Nanobody design against a bacterial DNA (cytosine-5-)-methyltransferase

Target: MTALGKVLRKRPTDAEKLLWKQLRLKQIEGFKFRRQQPIDNYIVDFVCFEKRIVIEVDGGQHATQSEDDIARDTYLRRQEFKVLRFWNNEVLQNINGVLEVIRESCLSPAP

Starting nanobody, numbered sequentially: DVQLVESGGGLVNPGGSLRLSCAASGRLFGFASFGWFRQAPGKEREFVVAIDRAGRTQDAVSLEGRFTISRDNAKNTVYLQINSLRPEDTAVYYCASTYTGGRPRYDDEITYDYWGQGTLVTVSS

Predicted starting complex, target first:
Amino acid sequence: MTALGKVLRKRPTDAEKLLWKQLRLKQIEGFKFRRQQPIDNYIVDFVCFEKRIVIEVDGGQHATQSEDDIARDTYLRRQEFKVLRFWNNEVLQNINGVLEVIRESCLSPAP
Amino acid sequence: DVQLVESGGGLVNPGGSLRLSCAASGRLFGFASFGWFRQAPGKEREFVVAIDRAGRTQDAVSLEGRFTISRDNAKNTVYLQINSLRPEDTAVYYCASTYTGGRPRYDDEITYDYWGQGTLVTVSS
Repeated sequence: MTALGKVLRKRPTDAEKLLWKQLRLKQIEGFKFRRQQPIDNYIVDFVCFEKRIVIEVDGGQHATQSEDDIARDTYLRRQEFKVLRFWNNEVLQNINGVLEVIRESCLSPAP
Repeated sequence: DVQLVESGGGLVNPGGSLRLSCAASGRLFGFASFGWFRQAPGKEREFVVAIDRAGRTQDAVSLEGRFTISRDNAKNTVYLQINSLRPEDTAVYYCASTYTGGRPRYDDEITYDYWGQGTLVTVSS
């Protein structure tokens, strides 16, 4: 049995560590983000419950999304979460752009 | 605040081609996915085509490939190329965008957070 997917969710990547340093302590417009948070049967990388925003950091733009990832995102969207996905290299190489997308999404009116 | 401005609409002859543009404001263009929708007189707005952040496209099967979306990240602009125009293509065409990832339903209007005011395409009969 490979624990590849489960191990990756339990040990943050460098990109996840960098992003958390920017999200913690209500630094984004005073909104509280949590990391590695369970939502029903899924554990998400980051979530702001007040704005119903989930943030996921993925491998790369050419990575194939698994059936489990698709089911997870579909479930989260049915629960009215907005799912933002960023690639590891976007976080590591353009953290300011990533944060601006997150800030914009936090300030946008809910649907 | 994201703003989308469509342009390039007008009166065209059947069988012709037309290229619409959608200028997106701001420096966040590369993080967004885009869709084109259209609304003919007396009809509901319908999906035409979408392009995601990776450049992958999805088009409405009923339009049989006559509509091609592209994006130019350097110009913060999305294009809709319409070929073999028919009178039935007469509609207001809307550009829409979203930062939502994870392969959402690009053919569903609820996916998109931001919408332009539209540009009118009239195909003479």

All structures and outcomes here are predictions, and none has been tested by experiment.

1. Problem: Where does Tyr99Met, in CDR3, stand relative to the starting design in predicted binding? Solution: Behind it. The tyrosine rests against the target's Val101 and Glu104, whereas methionine lies against Leu84 instead. A flexible chain probably covers this helix surface less well than a ring. The starting sequence remains the working design.

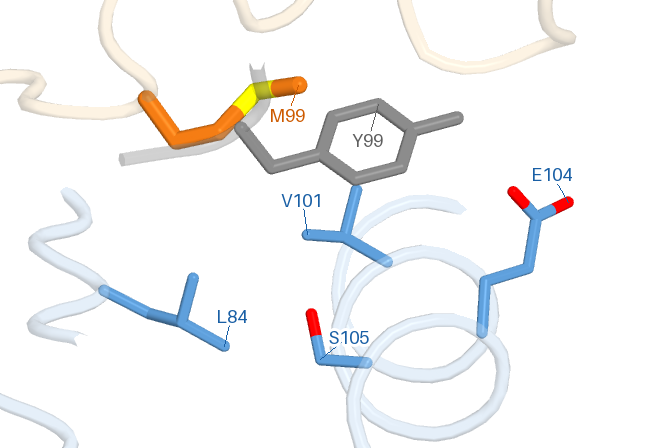
Tyr99Met near Leu84, Val101 and Glu104, with the old side chain gray, the new one orange and target residues blue. These views use one predicted model apiece and draw its polar contacts as dashes; only those that persist from model to model count as bonds in the text.

2. Problem: What is the predicted verdict on Ala54Pro, in CDR2? Solution: Unfavorable, with weaker binding. Alanine only grazes the target's Gln61 and Trp87. Proline settles against Trp87, and the binder's Ile110 gains contact with the target's Arg77, so the contacts do not explain the loss. Alanine stays.

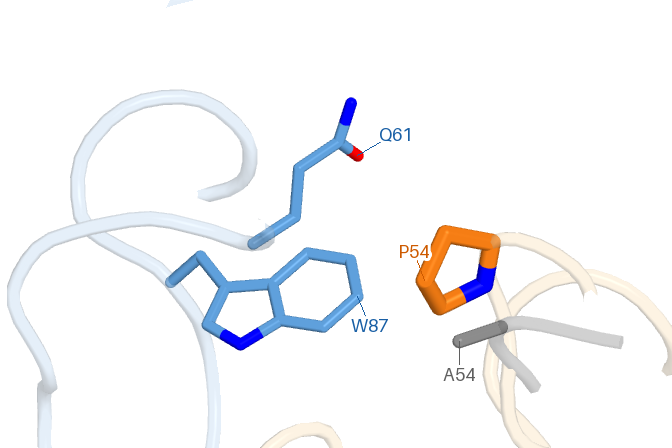
Ala54Pro beside the target's Gln61 and Trp87.

3. Problem: If Phe31Tyr is made in CDR1, should we expect a stronger or weaker binder? Solution: Weaker. Phenylalanine nestles among the target's Phe86, Glu90, Gly97, Val98 and Val101. Tyrosine hydrogen-bonds to Asn94 but retains only Gly97 and Val101 from that patch. The hydroxyl seems to draw the ring out of a largely hydrophobic seat, so the mutation is dropped.

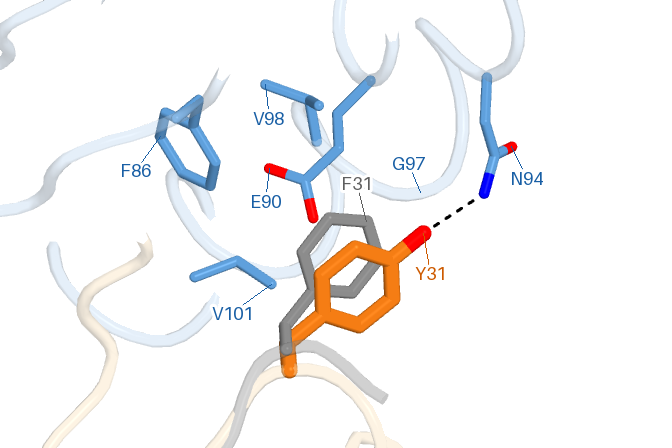
Phe31Tyr among the target's Phe86, Glu90, Asn94, Gly97, Val98 and Val101.

4. Problem: How does Phe31Arg compare with the working design in modelled binding? Solution: It falls far behind. No reliable complex emerges, so there are no new contacts to read. A charged side chain is presumably a poor match for the target's Phe86, Val98 and Val101, even with Glu90 nearby. Phenylalanine stays.

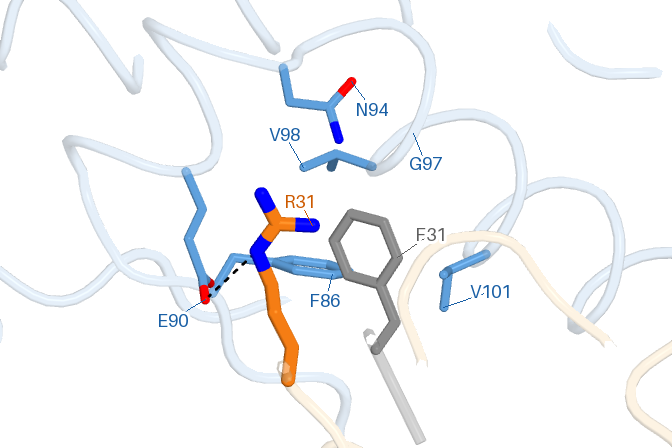
Phe31Arg with the target's Phe86, Glu90, Val98 and Val101.

5. Problem: What is the verdict on Arg53Phe, in CDR2? Solution: Very unfavorable, with much weaker predicted binding. Arginine forms a salt bridge with the target's Glu90 and a hydrogen bond to the Arg85 backbone. Phenylalanine can make neither, and the variant cannot be placed with confidence. The site probably needs a polar partner, and the mutation is discarded.

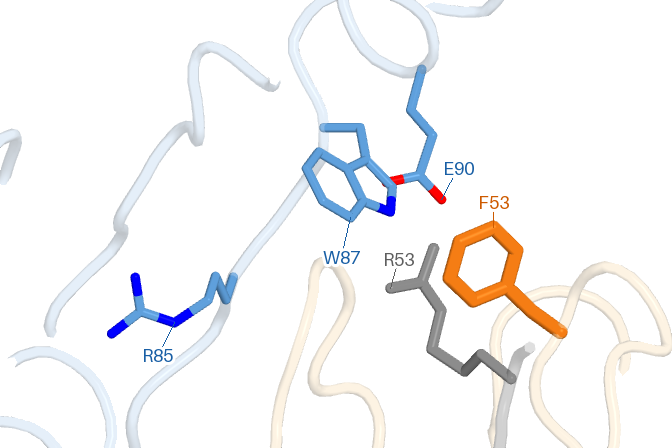
Arg53Phe near the target's Arg85, Trp87 and Glu90.

6. Problem: Would Tyr114Asp, in CDR3, give a stronger or weaker predicted binder? Solution: Weaker. Tyrosine hydrogen-bonds to the target's Ser108, while aspartate finds no lasting partner, perhaps because it is too short. The binder's Phe31 also loses touch with the target's Glu90. The working design is unchanged.

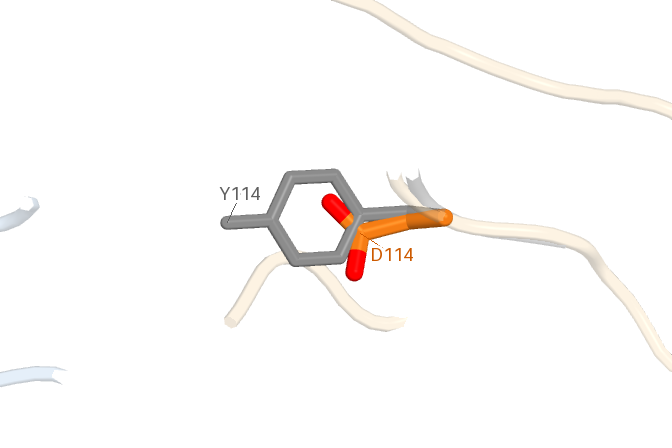
Tyr114Asp, with the old binder laid onto the new pose and no target residue close enough to draw.

7. Problem: Where does Gly101Tyr, in CDR3, stand against the working design in predicted binding? Solution: Behind it. The glycine backbone hydrogen-bonds to the target's Arg77 and pairs with the backbone of Val83. Tyrosine gives up these bonds, hydrogen-bonding to the target's Asp58 and leaning on Arg85 and Trp87. Its bulk may keep the loop from lying close along the strand. Glycine stays.

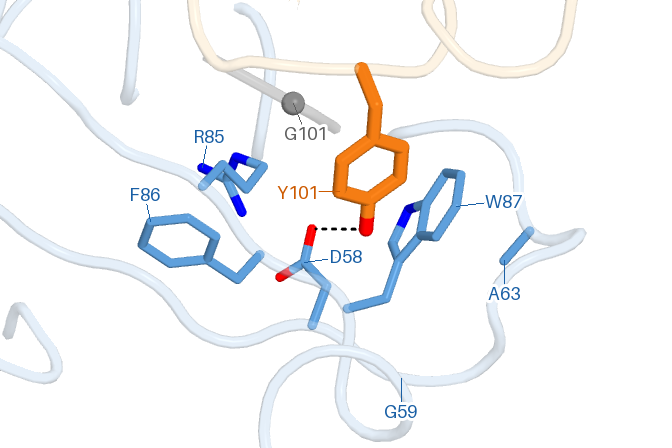
Gly101Tyr near the target's Asp58, Arg85 and Trp87, with the old binder laid onto the new pose.

8. Problem: What is the predicted verdict on Pro104Ala, in CDR3? Solution: Very favorable, with much stronger binding. Proline sits against the target's Arg77, while alanine merely brushes Ile70 and Asp73. The gains lie elsewhere in the loop: the binder's Tyr99 now contacts the target's Leu84 and pairs backbone to backbone with Arg85, and the binder's Thr100 rests on Arg85. Removing the rigid proline plausibly lets CDR3 resettle along this strand. The variant becomes the working design.

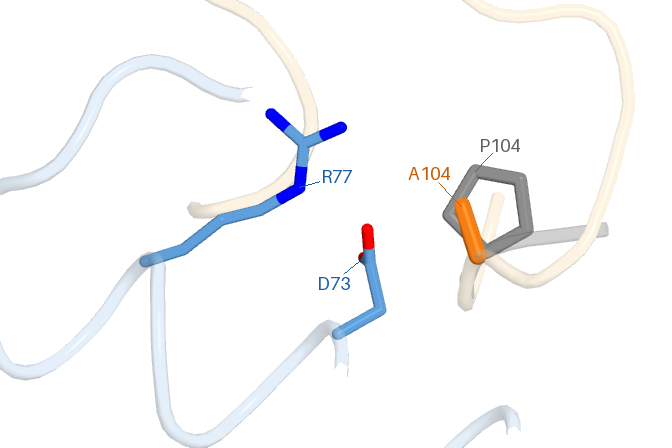
Pro104Ala near the target's Asp73 and Arg77, with the old binder laid onto the new pose.

9. Problem: With Ala54Asp/Gly101Ala, in CDR2 and CDR3, is the expected binding stronger or weaker? Solution: Stronger. Both old residues make only glancing contact in the working design. Asp54 now hydrogen-bonds to the target's Gln61 and Trp87, while Ala101 rests on Trp87 and bonds through its backbone to Arg85. The binder's Thr100 trades its packing against Arg85 for a hydrogen bond. The mutations appear to secure Trp87 together, and this round cannot divide the credit. Both are carried forward.

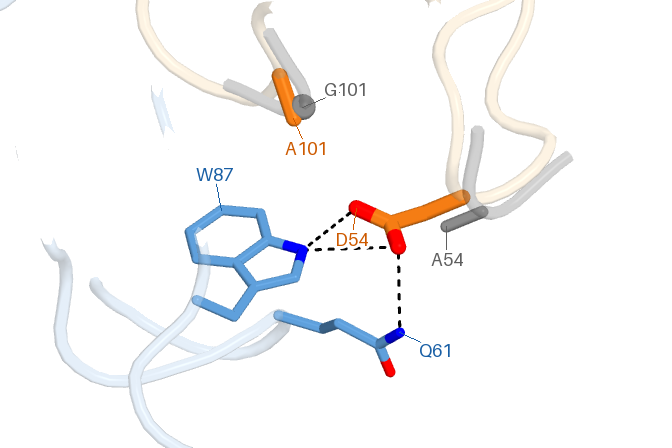
Ala54Asp/Gly101Ala beside the target's Gln61 and Trp87.

10. Problem: Where does Phe31Ile stand relative to the working design in computed binding? Solution: Far behind. Isoleucine keeps the target's Phe86 and Val101 but loses Glu90, Gly97 and Val98. Hydrophobicity alone is apparently not enough, and the patch seems to suit a broad, flat ring with no polar tip. Phenylalanine stays.

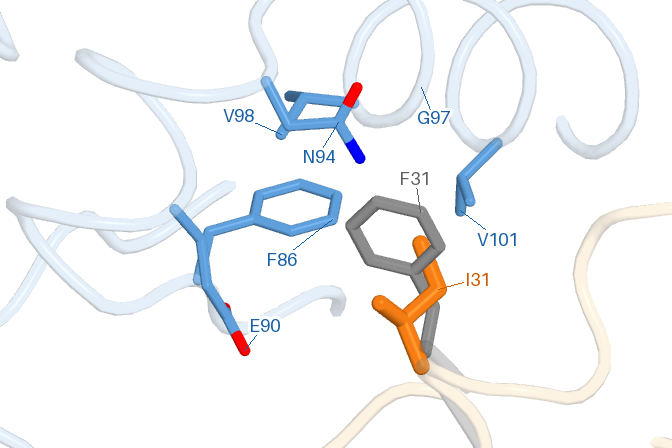
Phe31Ile among the target's Phe86, Glu90, Gly97, Val98 and Val101.

11. Problem: What is the verdict on Ile110Asn, in CDR3? Solution: Unfavorable, with weaker predicted binding. Isoleucine lies against the target's Arg77 and Arg78, probably using their hydrocarbon stems, whereas asparagine hardly reaches them. The binder's Thr100 and Ala101 lose hydrogen bonds to Arg85, and its Thr111 loses one to Arg77. New links, from Thr100 to Arg77 and from the binder's Asp108 to Arg78, apparently do not compensate. Isoleucine stays.

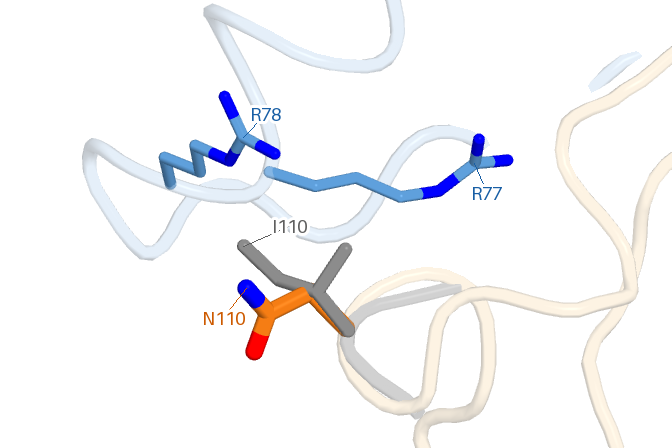
Ile110Asn beside the target's Arg77 and Arg78.

12. Problem: Would you expect Thr100Ala, in CDR3, to bind more strongly or more weakly? Solution: Neither, as the prediction is about the same as before. Threonine's hydrogen bond to the target's Arg85 disappears, and alanine only skims Arg77 and Val83. The binder's Ala101 gains packing against Arg85, which may offset the loss. With no clear advantage, the mutation is left out.

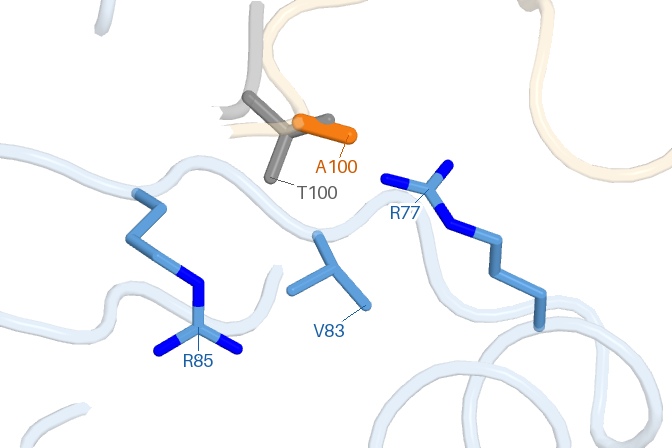
Thr100Ala near the target's Arg77, Val83 and Arg85.

13. Problem: How does Tyr99Ile compare with the working design in predicted binding? Solution: It falls behind. Isoleucine preserves contact with the target's Leu84 and Val101, keeps the backbone pairing with Arg85 and adds Phe86, but it cannot make tyrosine's hydrogen bond to Glu104. The binder's Leu28 also leaves the target's Glu100 and Glu104, and Asp54 loses its bond to Trp87. As with methionine, an aliphatic chain seems unable to match tyrosine's reach to Glu104. Tyrosine stays.

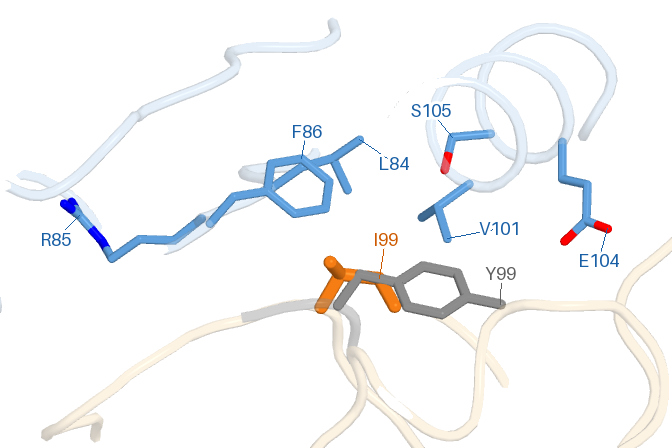
Tyr99Ile among the target's Leu84, Arg85, Phe86, Val101 and Glu104.

14. Problem: What is the predicted verdict on Arg53His? Solution: Favorable, with stronger binding. Histidine replaces arginine's salt bridge to the target's Glu90 with a hydrogen bond and gives up the bond to the Arg85 backbone. The binder's Ala101 now pairs with that backbone instead. A shorter side chain may make room for CDR3 while still, unlike phenylalanine, giving Glu90 a polar partner. This variant becomes the working design.

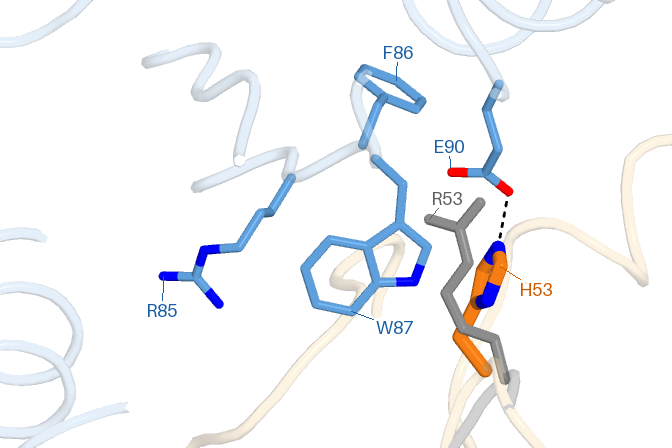
Arg53His near the target's Arg85, Trp87 and Glu90.

15. Problem: If Phe31Asn/Thr100Asn is made, is the modelled binder stronger or weaker? Solution: Much weaker. Asn31 abandons phenylalanine's hydrophobic seat and only brushes the target's Arg85, Phe86 and Trp87. Asn100 hydrogen-bonds to the target's Asp73 and Arg85, replacing threonine's bonds to Arg77 and the Val83 backbone. The binder's Leu28 shifts onto Phe86 and Gly97, and His53 loses Glu90. Earlier rounds make the missing ring the likelier cause, though the effects are not separated here. Neither mutation is kept.

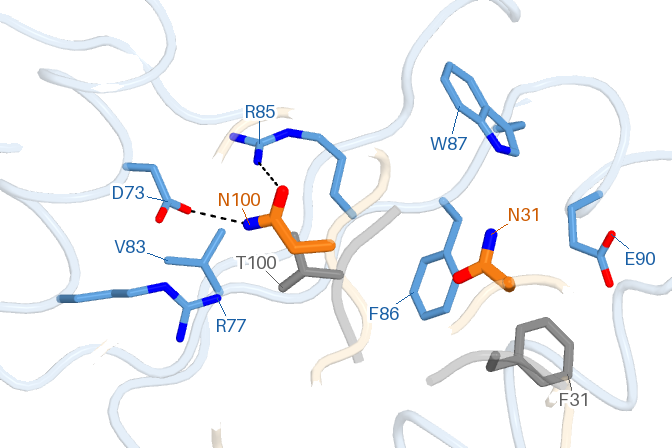
Phe31Asn/Thr100Asn with the target's Asp73, Arg77, Val83, Arg85, Phe86 and Trp87.

16. Problem: Where does Asp54Ser stand against the working design in predicted binding? Solution: Far behind. Aspartate both hydrogen-bonds to and rests against the target's Trp87, while serine just grazes Gln61. The binder's Ala101 and Arg103 each also lose a backbone hydrogen bond to the target's Arg85. Aspartate's carboxylate, which serine, alanine and proline lack, probably anchors CDR2 and helps steady CDR3. Aspartate stays.

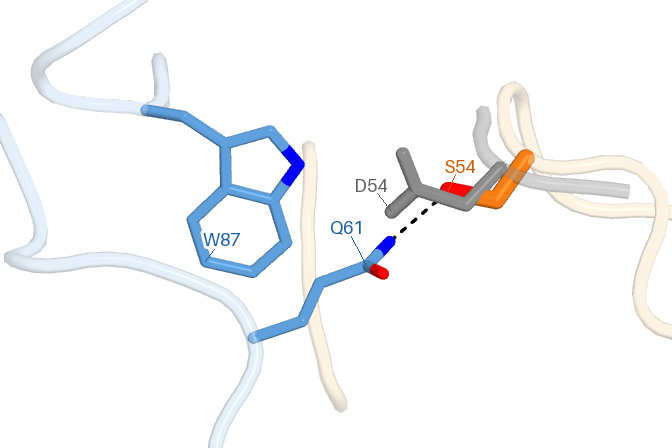
Asp54Ser beside the target's Gln61 and Trp87.

The best design overall carries Arg53His/Ala54Asp/Gly101Ala/Pro104Ala. Its modelled interface is confident, and it is predicted to bind far better than the starting nanobody.

Final sequence: DVQLVESGGGLVNPGGSLRLSCAASGRLFGFASFGWFRQAPGKEREFVVAIDHDGRTQDAVSLEGRFTISRDNAKNTVYLQINSLRPEDTAVYYCASTYTAGRARYDDEITYDYWGQGTLVTVSS

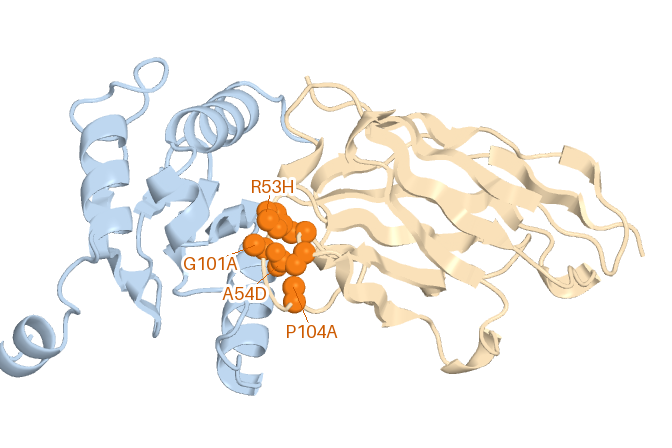
The final complex, with the target pale blue, the binder pale orange and side chains that differ from the start as orange spheres.

On this target, the predictions favor a binder that fills the hydrophobic patch around Phe86, Val98 and Val101 with phenylalanine at position 31. They also favor a CDR3 that pairs with the backbone of the target's Arg85, with tyrosine at 99, a small residue at 101 and alanine in place of proline at 104. In CDR2, histidine at 53 suits the target's Glu90, and aspartate at 54 suits Trp87. Isoleucine at 110 covers the target's Arg77 and Arg78, and tyrosine at 114 supplies a hydrogen bond, finally to the target's Lys82. Position 100 accepts threonine or alanine.

The predictions argue against polar, charged or smaller replacements at 31, a nonpolar ring at 53, serine or proline at 54, aliphatic chains at 99, bulk at 101 and short polar side chains at 110 or 114.